# Fitting an antibody Fv to a Cardiobacterium restriction endonuclease

The site on this Cardiobacterium restriction endonuclease posed a problem of mixed chemistry. Its largely helical surface set leucines, prolines and aromatic rings among charged side chains, so a binder had to cover nonpolar patches while accommodating the polar groups beside them. All structures and binding outcomes here are computed predictions, not measurements.

Target sequence: MNLLKQQDLLNITDDHKLLETMTLSMPFLLEVVATIVQASRSVHPQAPESYKGAGIWGLGSALIRERLVPFGWEVKSHRNDEQIIHRISGVSITVKKGDKHTGLPGLPVSQKSPAGELIQEAVTQNGQLLLFPHAAPPQSLQRWFLLVYDDGINARAEFSLPITLSRNGRRFAQFARRIIIPIEAYMNDVIPLNPNETQDDFEIKVKKSG

Starting Fv: VH: QVQLVQSGAEVKKPGSSVKVSCKASGGNFKIMEISWVRQAPGQGLEWMGSILPVEDEINYAQKFQGRVTITADESTSTAYMELSSLRSEDTAVYYCARNYHFMFDHWGQGTLVTVSS VL: DIQMTQSPSSVSASVGDRVTITCRASQGVSIRLNWYQQKPGKAPKLLIYAISTLQSGVPSRFSGSGSGTDFTLTISSLQPEDFATYYCQQSFDGWTFGQGTKVEIK

A model of the two together, with the target as the first chain:
Amino acid sequence: MNLLKQQDLLNITDDHKLLETMTLSMPFLLEVVATIVQASRSVHPQAPESYKGAGIWGLGSALIRERLVPFGWEVKSHRNDEQIIHRISGVSITVKKGDKHTGLPGLPVSQKSPAGELIQEAVTQNGQLLLFPHAAPPQSLQRWFLLVYDDGINARAEFSLPITLSRNGRRFAQFARRIIIPIEAYMNDVIPLNPNETQDDFEIKVKKSG
Amino acid sequence: QVQLVQSGAEVKKPGSSVKVSCKASGGNFKIMEISWVRQAPGQGLEWMGSILPVEDEINYAQKFQGRVTITADESTSTAYMELSSLRSEDTAVYYCARNYHFMFDHWGQGTLVTVSS
Amino acid sequence: DIQMTQSPSSVSASVGDRVTITCRASQGVSIRLNWYQQKPGKAPKLLIYAISTLQSGVPSRFSGSGSGTDFTLTISSLQPEDFATYYCQQSFDGWTFGQGTKVEIK
Repeated sequence: MNLLKQQDLLNITDDHKLLETMTLSMPFLLEVVATIVQASRSVHPQAPESYKGAGIWGLGSALIRERLVPFGWEVKSHRNDEQIIHRISGVSITVKKGDKHTGLPGLPVSQKSPAGELIQEAVTQNGQLLLFPHAAPPQSLQRWFLLVYDDGINARAEFSLPITLSRNGRRFAQFARRIIIPIEAYMNDVIPLNPNETQDDFEIKVKKSG
Repeated sequence: QVQLVQSGAEVKKPGSSVKVSCKASGGNFKIMEISWVRQAPGQGLEWMGSILPVEDEINYAQKFQGRVTITADESTSTAYMELSSLRSEDTAVYYCARNYHFMFDHWGQGTLVTVSS
Repeated sequence: DIQMTQSPSSVSASVGDRVTITCRASQGVSIRLNWYQQKPGKAPKLLIYAISTLQSGVPSRFSGSGSGTDFTLTISSLQPEDFATYYCQQSFDGWTFGQGTKVEIK
């Protein structure tokens, strides 16, 4: 089981097909991210960052619960570590706010906040499962991260499997896979919804046409 | 909330082509995956192909490869299916439907295409 | 290609009867098995997805069950509005429909 799951990760180069092995789909991930971004942009610009972050985490988790549970996914909460788990395929999803490199191939990406102990353990376990799948316990899970970045103008997202940490343990370093979720094309046609934005035209996105 | 509205019925001669439209509303067309499914009179349902506009990801059923062309126009939120080299056995109702997480959860009303001499 | 075989091809039943429709896949389809209802002259309507989950607005007299390759749609107490053709559909590898089962009210 662990070996077959790691073989899929290494051998399936098509992102859509890999997602299907985990009972996930790109249209679903696109909808989850679009919902999170729309909700985040509806929050007053003066609202605390903690409130904006909680909205992303809460809405992402709620939509995933609603849509994935009928397909055999389950929700697990432990010490503020919330996961959505598919035991048959051996994967879990954690929704996090990503840093400014989210969705940009070739740039180092991490979650925005420093990785805590549980995330550090999960990333270390991802690496151990990849290198030594036969030595891992039968209940081992690939811990995937749905990282969402939105600064009110640019939105990006990815579904990614980190396998190592930075030297101080606070950031993701290497990834076994990074799946870009092309939400940015959706956002190019959106005019900002926050009426108290400044009148500085440089910060308002103009609709791009071909 | 998602609604799919298709173009009207068509009568075609063998050897010609037909292009059916499917206009989407009530959702975000760019991230909406649209399939085409046909049903000959008195027959079952047959998937033809799909498109996801944001990635320009197009898939065709092997049976229709080479005769079907699926496109999308994001500016009008409209998907198109064109079937060429029509034969009498292509007489069918053609549906568009939204693919959503392993199911077809919304369907257009259908477009009857009749191929006859 | 995954083949989907439904039985029976048709059934005649009275209002209040229990109706069972079966669907067999040529290989395992995991939880990716759906049921659609189609009334004459209308588009198909999603009824059940993921084997047993009712789509919003579907009456509780409809239920789905099964696993692996064998699946069942049950209507516990047939109503006049349930006159329709029912299709199973796998979404594990591509999209394949069963041939359909026509339910006729006596």

Numbering is sequential along each chain. Binder residues are labelled VH or VL, and unlabelled residues belong to the target. Each step was made on the best design so far, called the baseline.

## Step 1: VH Phe102→Trp

VH Phe102 lay against Thr23, Leu24 and Phe71. Following the swap, predicted binding was greatly reduced. No reliable pose emerged, perhaps because the larger indole did not fit where the phenyl ring had.

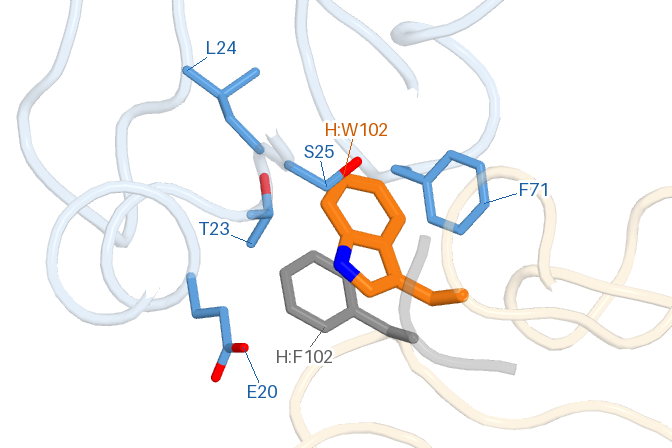
VH Phe102→Trp near Thr23, Leu24 and Phe71, with the old side chain gray, the new one orange and target residues blue. Here and below, any dashes link polar atoms that lie close in one sampled model; the text counts only contacts that most of the models share.

## Step 2: VH Glu33→Arg + VH Leu52→Phe + VH Tyr100→Trp

VH Glu33 touched Pro27, VH Leu52 met Met26 and Leu30, and VH Tyr100 hydrogen-bonded to Glu31 and Arg67. The variant was predicted to associate far less readily than the baseline. Its placement was uncertain, and any of three bulkier side chains, one reversing a charge, could have been responsible.

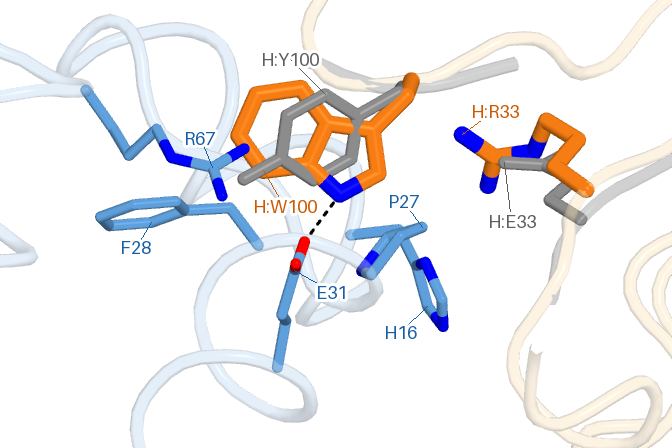
VH Tyr100→Trp and VH Glu33→Arg near Pro27, Glu31 and Arg67.

## Step 3: VH Lys30→Val + VH Leu52→Met + VH Tyr100→Val

VH Lys30 made a salt bridge with Asp189 and a hydrogen bond to the Ala185 backbone. VH Leu52 covered Met26 and Leu30, and VH Tyr100 reached Glu31 and Arg67. The modelled complex was much less stable and lacked a dependable pose. Valine could reproduce neither the lysine's charge nor the tyrosine's ring, but the effects could not be separated.

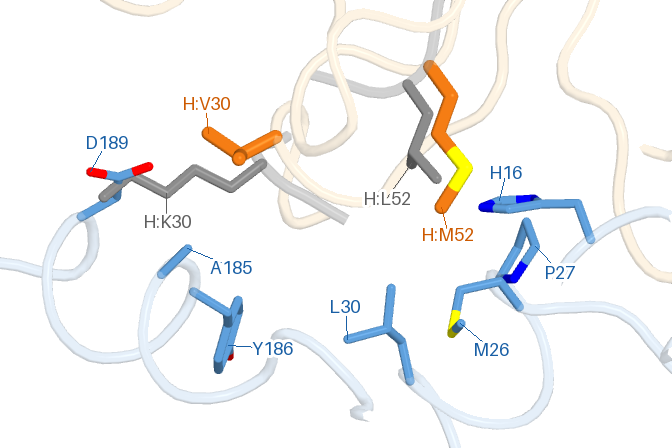
VH Leu52→Met and VH Lys30→Val near Met26, Leu30, Ala185 and Asp189.

## Step 4: VH Ile31→Thr + VL Thr53→Pro + VL Phe92→Leu

VH Ile31 rested on Leu30 and Tyr186, VL Thr53 touched Pro70, and VL Phe92 had no lasting target contact. This binder was a much weaker predicted hit, with no trustworthy pose. A hydroxyl on a nonpolar patch or a proline constraining the loop might have contributed.

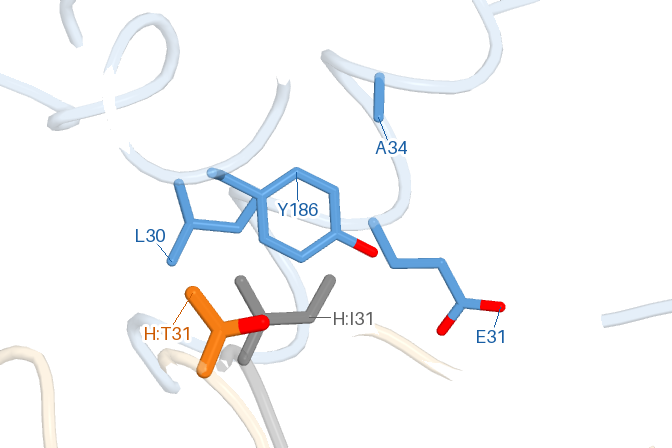
VH Ile31→Thr near Leu30 and Tyr186.

## Step 5: VH Asn99→Asp + VH Tyr100→Phe + VL Ile31→Val

VH Asn99 had no persistent contact, VH Tyr100 hydrogen-bonded to Glu31 and Arg67, and VL Ile31 leaned on Phe71. The predicted effect was stronger binding, and all three swaps entered the baseline.

VH Phe100 now lay against Pro27, Phe28 and Glu31, VH Asp99 grazed Pro27, and VL Val31 stayed on Phe71. The tyrosine's hydrogen bonds were gone, as was the one from VH Lys30 to Ala185. Nonpolar ring packing may have outweighed those losses, though no single swap could take the credit.

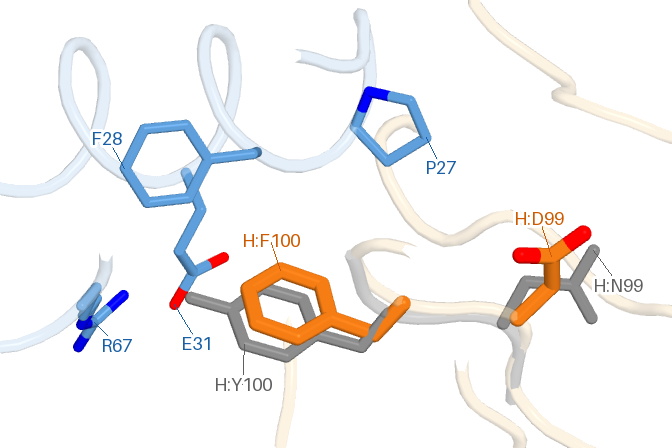
VH Tyr100→Phe and VH Asn99→Asp near Pro27, Phe28, Glu31 and Arg67.

## Step 6: VH Ile31→Val

In the new baseline, VH Ile31 sat on Leu30. After the swap, predicted binding fell steeply and the pose became unreliable. Valine is just one carbon smaller, suggesting that this contact needed the isoleucine's full reach.

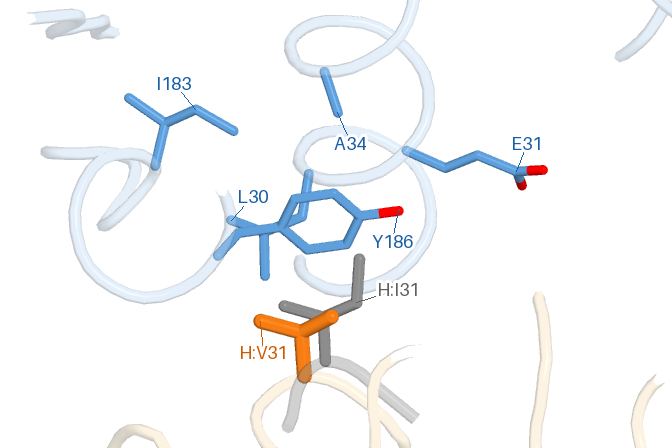
VH Ile31→Val near Leu30, Ala34 and Tyr186.

## Step 7: VL Arg32→Ser

VL Arg32 hydrogen-bonded to the Glu20 backbone and to Thr23, against which it also packed. The variant was predicted to associate much less readily and could not be placed with confidence. Serine was probably too short to reach either partner.

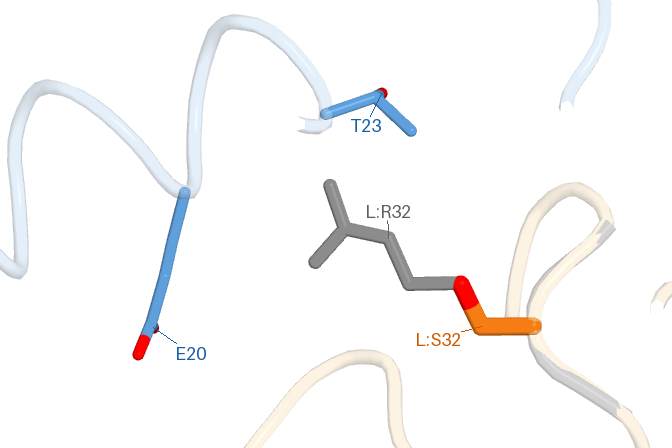
VL Arg32→Ser, superimposed on the baseline pose, near Glu20 and Thr23.

## Step 8: VH Phe100→Ile

VH Phe100 covered Pro27, Phe28 and Glu31. With isoleucine, the computed complex was far less stable and had no well-defined pose. Hydrophobicity alone seemed insufficient, since a branched chain cannot offer a ring's flat face.

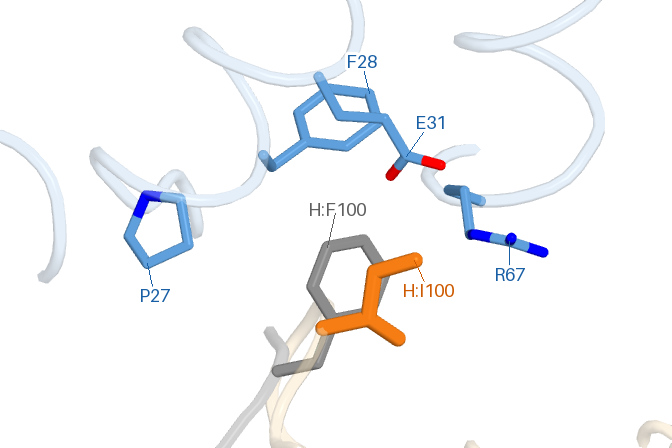
VH Phe100→Ile near Pro27, Phe28 and Glu31.

## Step 9: VH His101→Arg

VH His101 nestled among Leu24, Phe28, Leu68 and Phe71. The arginine variant was a far weaker predicted hit, with uncertain placement. A long, charged side chain probably suited this hydrophobic pocket poorly, especially with Arg67 nearby.

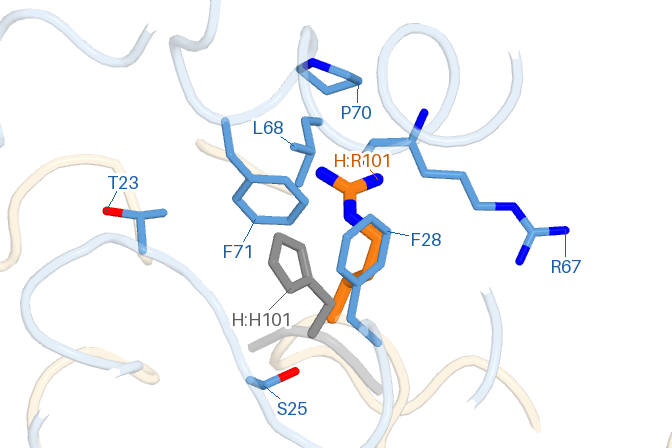
VH His101→Arg, superimposed on the baseline pose, near Phe28, Arg67, Leu68 and Phe71.

## Step 10: VH Leu52→Met

VH Leu52 touched Met26, Pro27 and Leu30. The expected effect was much weaker binding. Methionine kept Met26 and Pro27 but lost Leu30, and VH Glu33 came away from Pro27, although VH His101 gained a hydrogen bond to Ser25. Leucine's branched shape apparently filled this patch better.

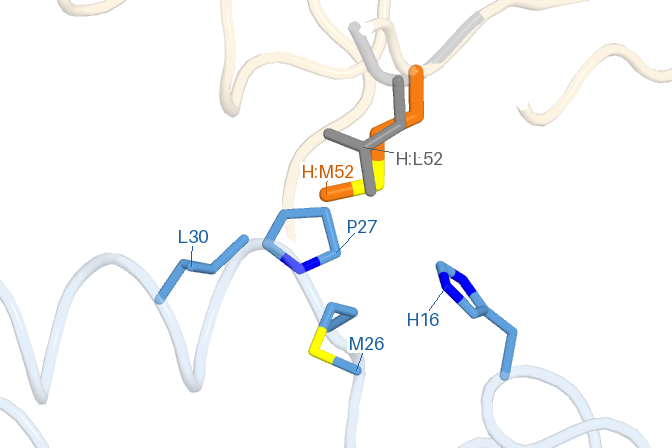
VH Leu52→Met near Met26, Pro27 and Leu30.

## Step 11: VH Asn28→Arg

VH Asn28 only brushed Tyr186. Following the swap, predicted binding was enhanced, and the arginine was carried forward.

It formed a salt bridge with Glu31, hydrogen-bonded to Gln38 and lay along Ala34 and Tyr186. VH Lys30 also gained contact with Ala185, and VH Ile31 with Glu31. Arginine's length probably let it cross the nonpolar surface and deliver its charge to an acid that asparagine had not reached.

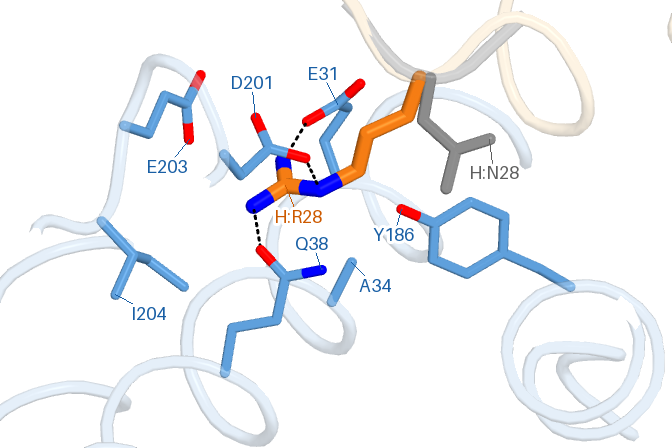
VH Asn28→Arg near Glu31, Ala34, Gln38 and Tyr186.

## Step 12: VH Leu52→Phe + VH Glu55→Gly + VH Phe102→Ile

VH Leu52 met Met26, Pro27 and Leu30. VH Glu55 hydrogen-bonded to His16 and touched Met26 and Pro182, while VH Phe102 spanned Glu20, Thr23, Leu24 and Phe71. Predicted association was far poorer than the baseline's, with no credible pose. Two packing residues had changed shape and a polar anchor was gone, so the cause remained ambiguous.

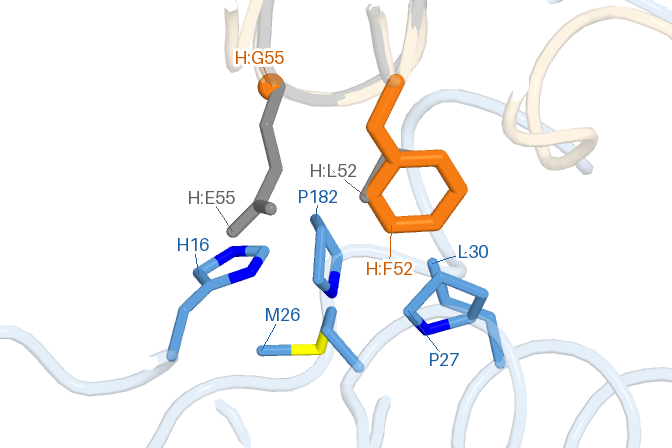
VH Leu52→Phe and VH Glu55→Gly, superimposed on the baseline pose, near His16, Met26, Leu30 and Pro182.

## Step 13: VH Phe100→Leu + VH Met103→Ser + VL Arg32→Leu

VH Phe100 lay on Pro27, Phe28 and Glu31, VH Met103 touched Phe71, and VL Arg32 bonded to Glu20 and Thr23. The modelled complex was much less stable, and its geometry was unresolved. Losing the ring or the arginine could have sufficed, as steps 7 and 8 suggested, which left the serine's effect unknown.

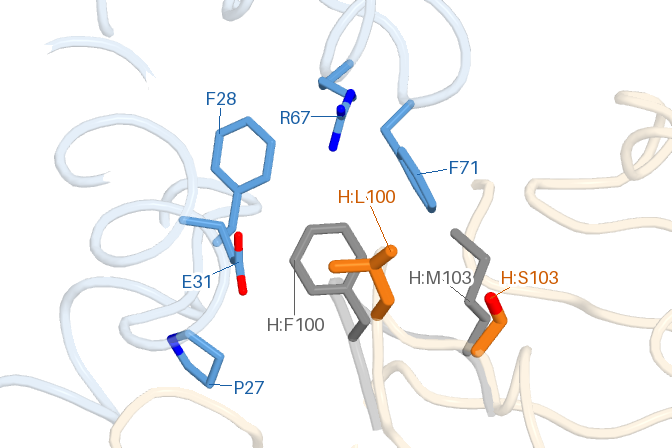
VH Phe100→Leu and VH Met103→Ser, superimposed on the baseline pose, near Pro27, Phe28 and Phe71.

## Step 14: VH Phe100→Val

The ring of VH Phe100 still rested on Pro27, Phe28 and Glu31. The valine variant was a much weaker predicted hit. Valine merely skimmed Arg67, the binder shifted, and VH Phe102 picked up Ser25. This again suggested that the ring helped seat the loop.

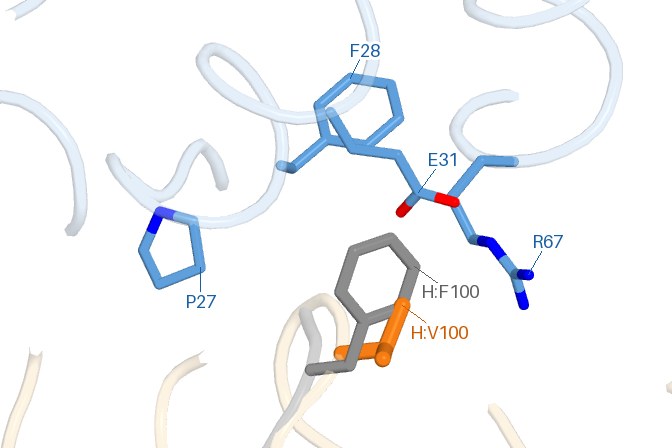
VH Phe100→Val near Pro27, Phe28, Glu31 and Arg67.

## Step 15: VH Arg98→Lys + VL Arg32→Lys + VL Tyr49→Leu

VH Arg98 grazed Glu31, VL Arg32 bonded to Glu20 and Thr23, and VL Tyr49 covered Pro70 and Phe71. The predicted effect was far weaker binding.

VL Lys32 kept the Glu20 backbone bond and still touched Thr23, but no longer hydrogen-bonded to it. VL Leu49 retained the tyrosine's partners, VH Lys98 made no stable contact, and VH Met103 left Phe71. These modest losses may have added up, but did not clearly explain so large a drop.

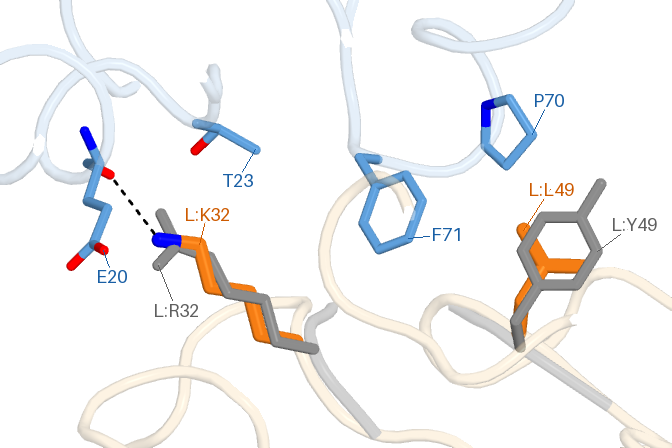
VL Arg32→Lys and VL Tyr49→Leu near Glu20, Thr23, Pro70 and Phe71.

## Step 16: VL Arg32→Gly

VL Arg32 still bridged the Glu20 backbone and Thr23. With glycine, predicted binding was sharply reduced and no convincing pose remained. Like the other replacements here, this pointed to a need for both arginine's length and its multiple hydrogen-bond donors.

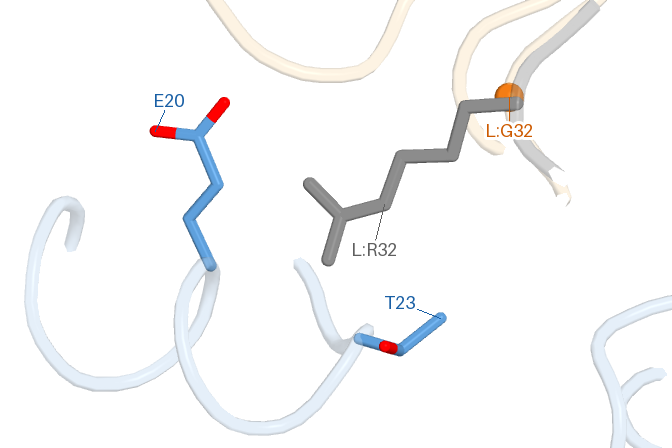
VL Arg32→Gly, superimposed on the baseline pose, near Glu20 and Thr23.

## Step 17: VH Glu57→Tyr

VH Glu57 sat close to the like charge of Asp14. The variant was predicted to associate more readily and became the baseline. Tyrosine hydrogen-bonded to Asp14 and packed against both it and His16, probably replacing a repulsion with a favorable contact.

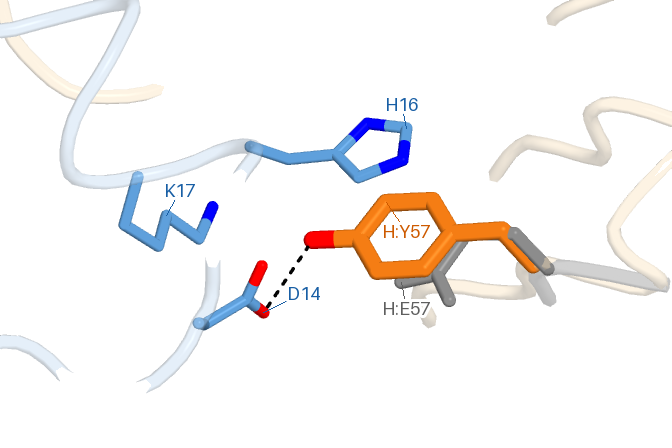
VH Glu57→Tyr near Asp14, His16 and Lys17.

## The resulting design

The best design came from step 17 and carried VH Asn28→Arg + VH Glu57→Tyr + VH Asn99→Asp + VH Tyr100→Phe + VL Ile31→Val. It was predicted to bind far better than the starting Fv, with a confidently modelled interface.

Final Fv: VH: QVQLVQSGAEVKKPGSSVKVSCKASGGRFKIMEISWVRQAPGQGLEWMGSILPVEDYINYAQKFQGRVTITADESTSTAYMELSSLRSEDTAVYYCARDFHFMFDHWGQGTLVTVSS VL: DIQMTQSPSSVSASVGDRVTITCRASQGVSVRLNWYQQKPGKAPKLLIYAISTLQSGVPSRFSGSGSGTDFTLTISSLQPEDFATYYCQQSFDGWTFGQGTKVEIK

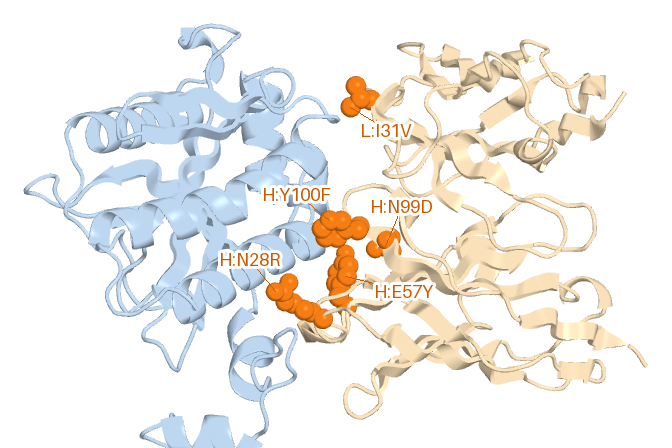
The final complex, with the target pale blue, the binder pale orange and side chains that differ from the start as orange spheres.

## What this target wants from a binder

The predictions favored closely fitted rings at the center: VH Phe100 on Pro27 and Phe28, VH His101 among Leu24, Phe28, Leu68 and Phe71, and VH Phe102 over Thr23, Leu24 and Phe71. Beside them, Leu30 was best served by the branched chains of VH Ile31 and VH Leu52.

At the rim, they favored long side chains with matched polar ends: VH Arg28 for Glu31 and Gln38, VL Arg32 for Glu20 and Thr23, and VH Tyr57 for Asp14. The final model also paired VH Lys30 with Asp189, VH Glu55 with His16 and VH Asp105 with Arg67, and placed VL Tyr49 over Pro70 and Phe71, though none of these was tested alone.

They disfavored small aliphatic residues at VH 100, arginine at VH 101, a larger ring at VH 102, an acid facing Asp14 and any shortening of VL Arg32. Even conservative swaps at VH 31 and VH 52 were costly in the models. Both single swaps that improved predicted binding came at the edge, where the original residue had scarcely touched the target or had faced a like charge.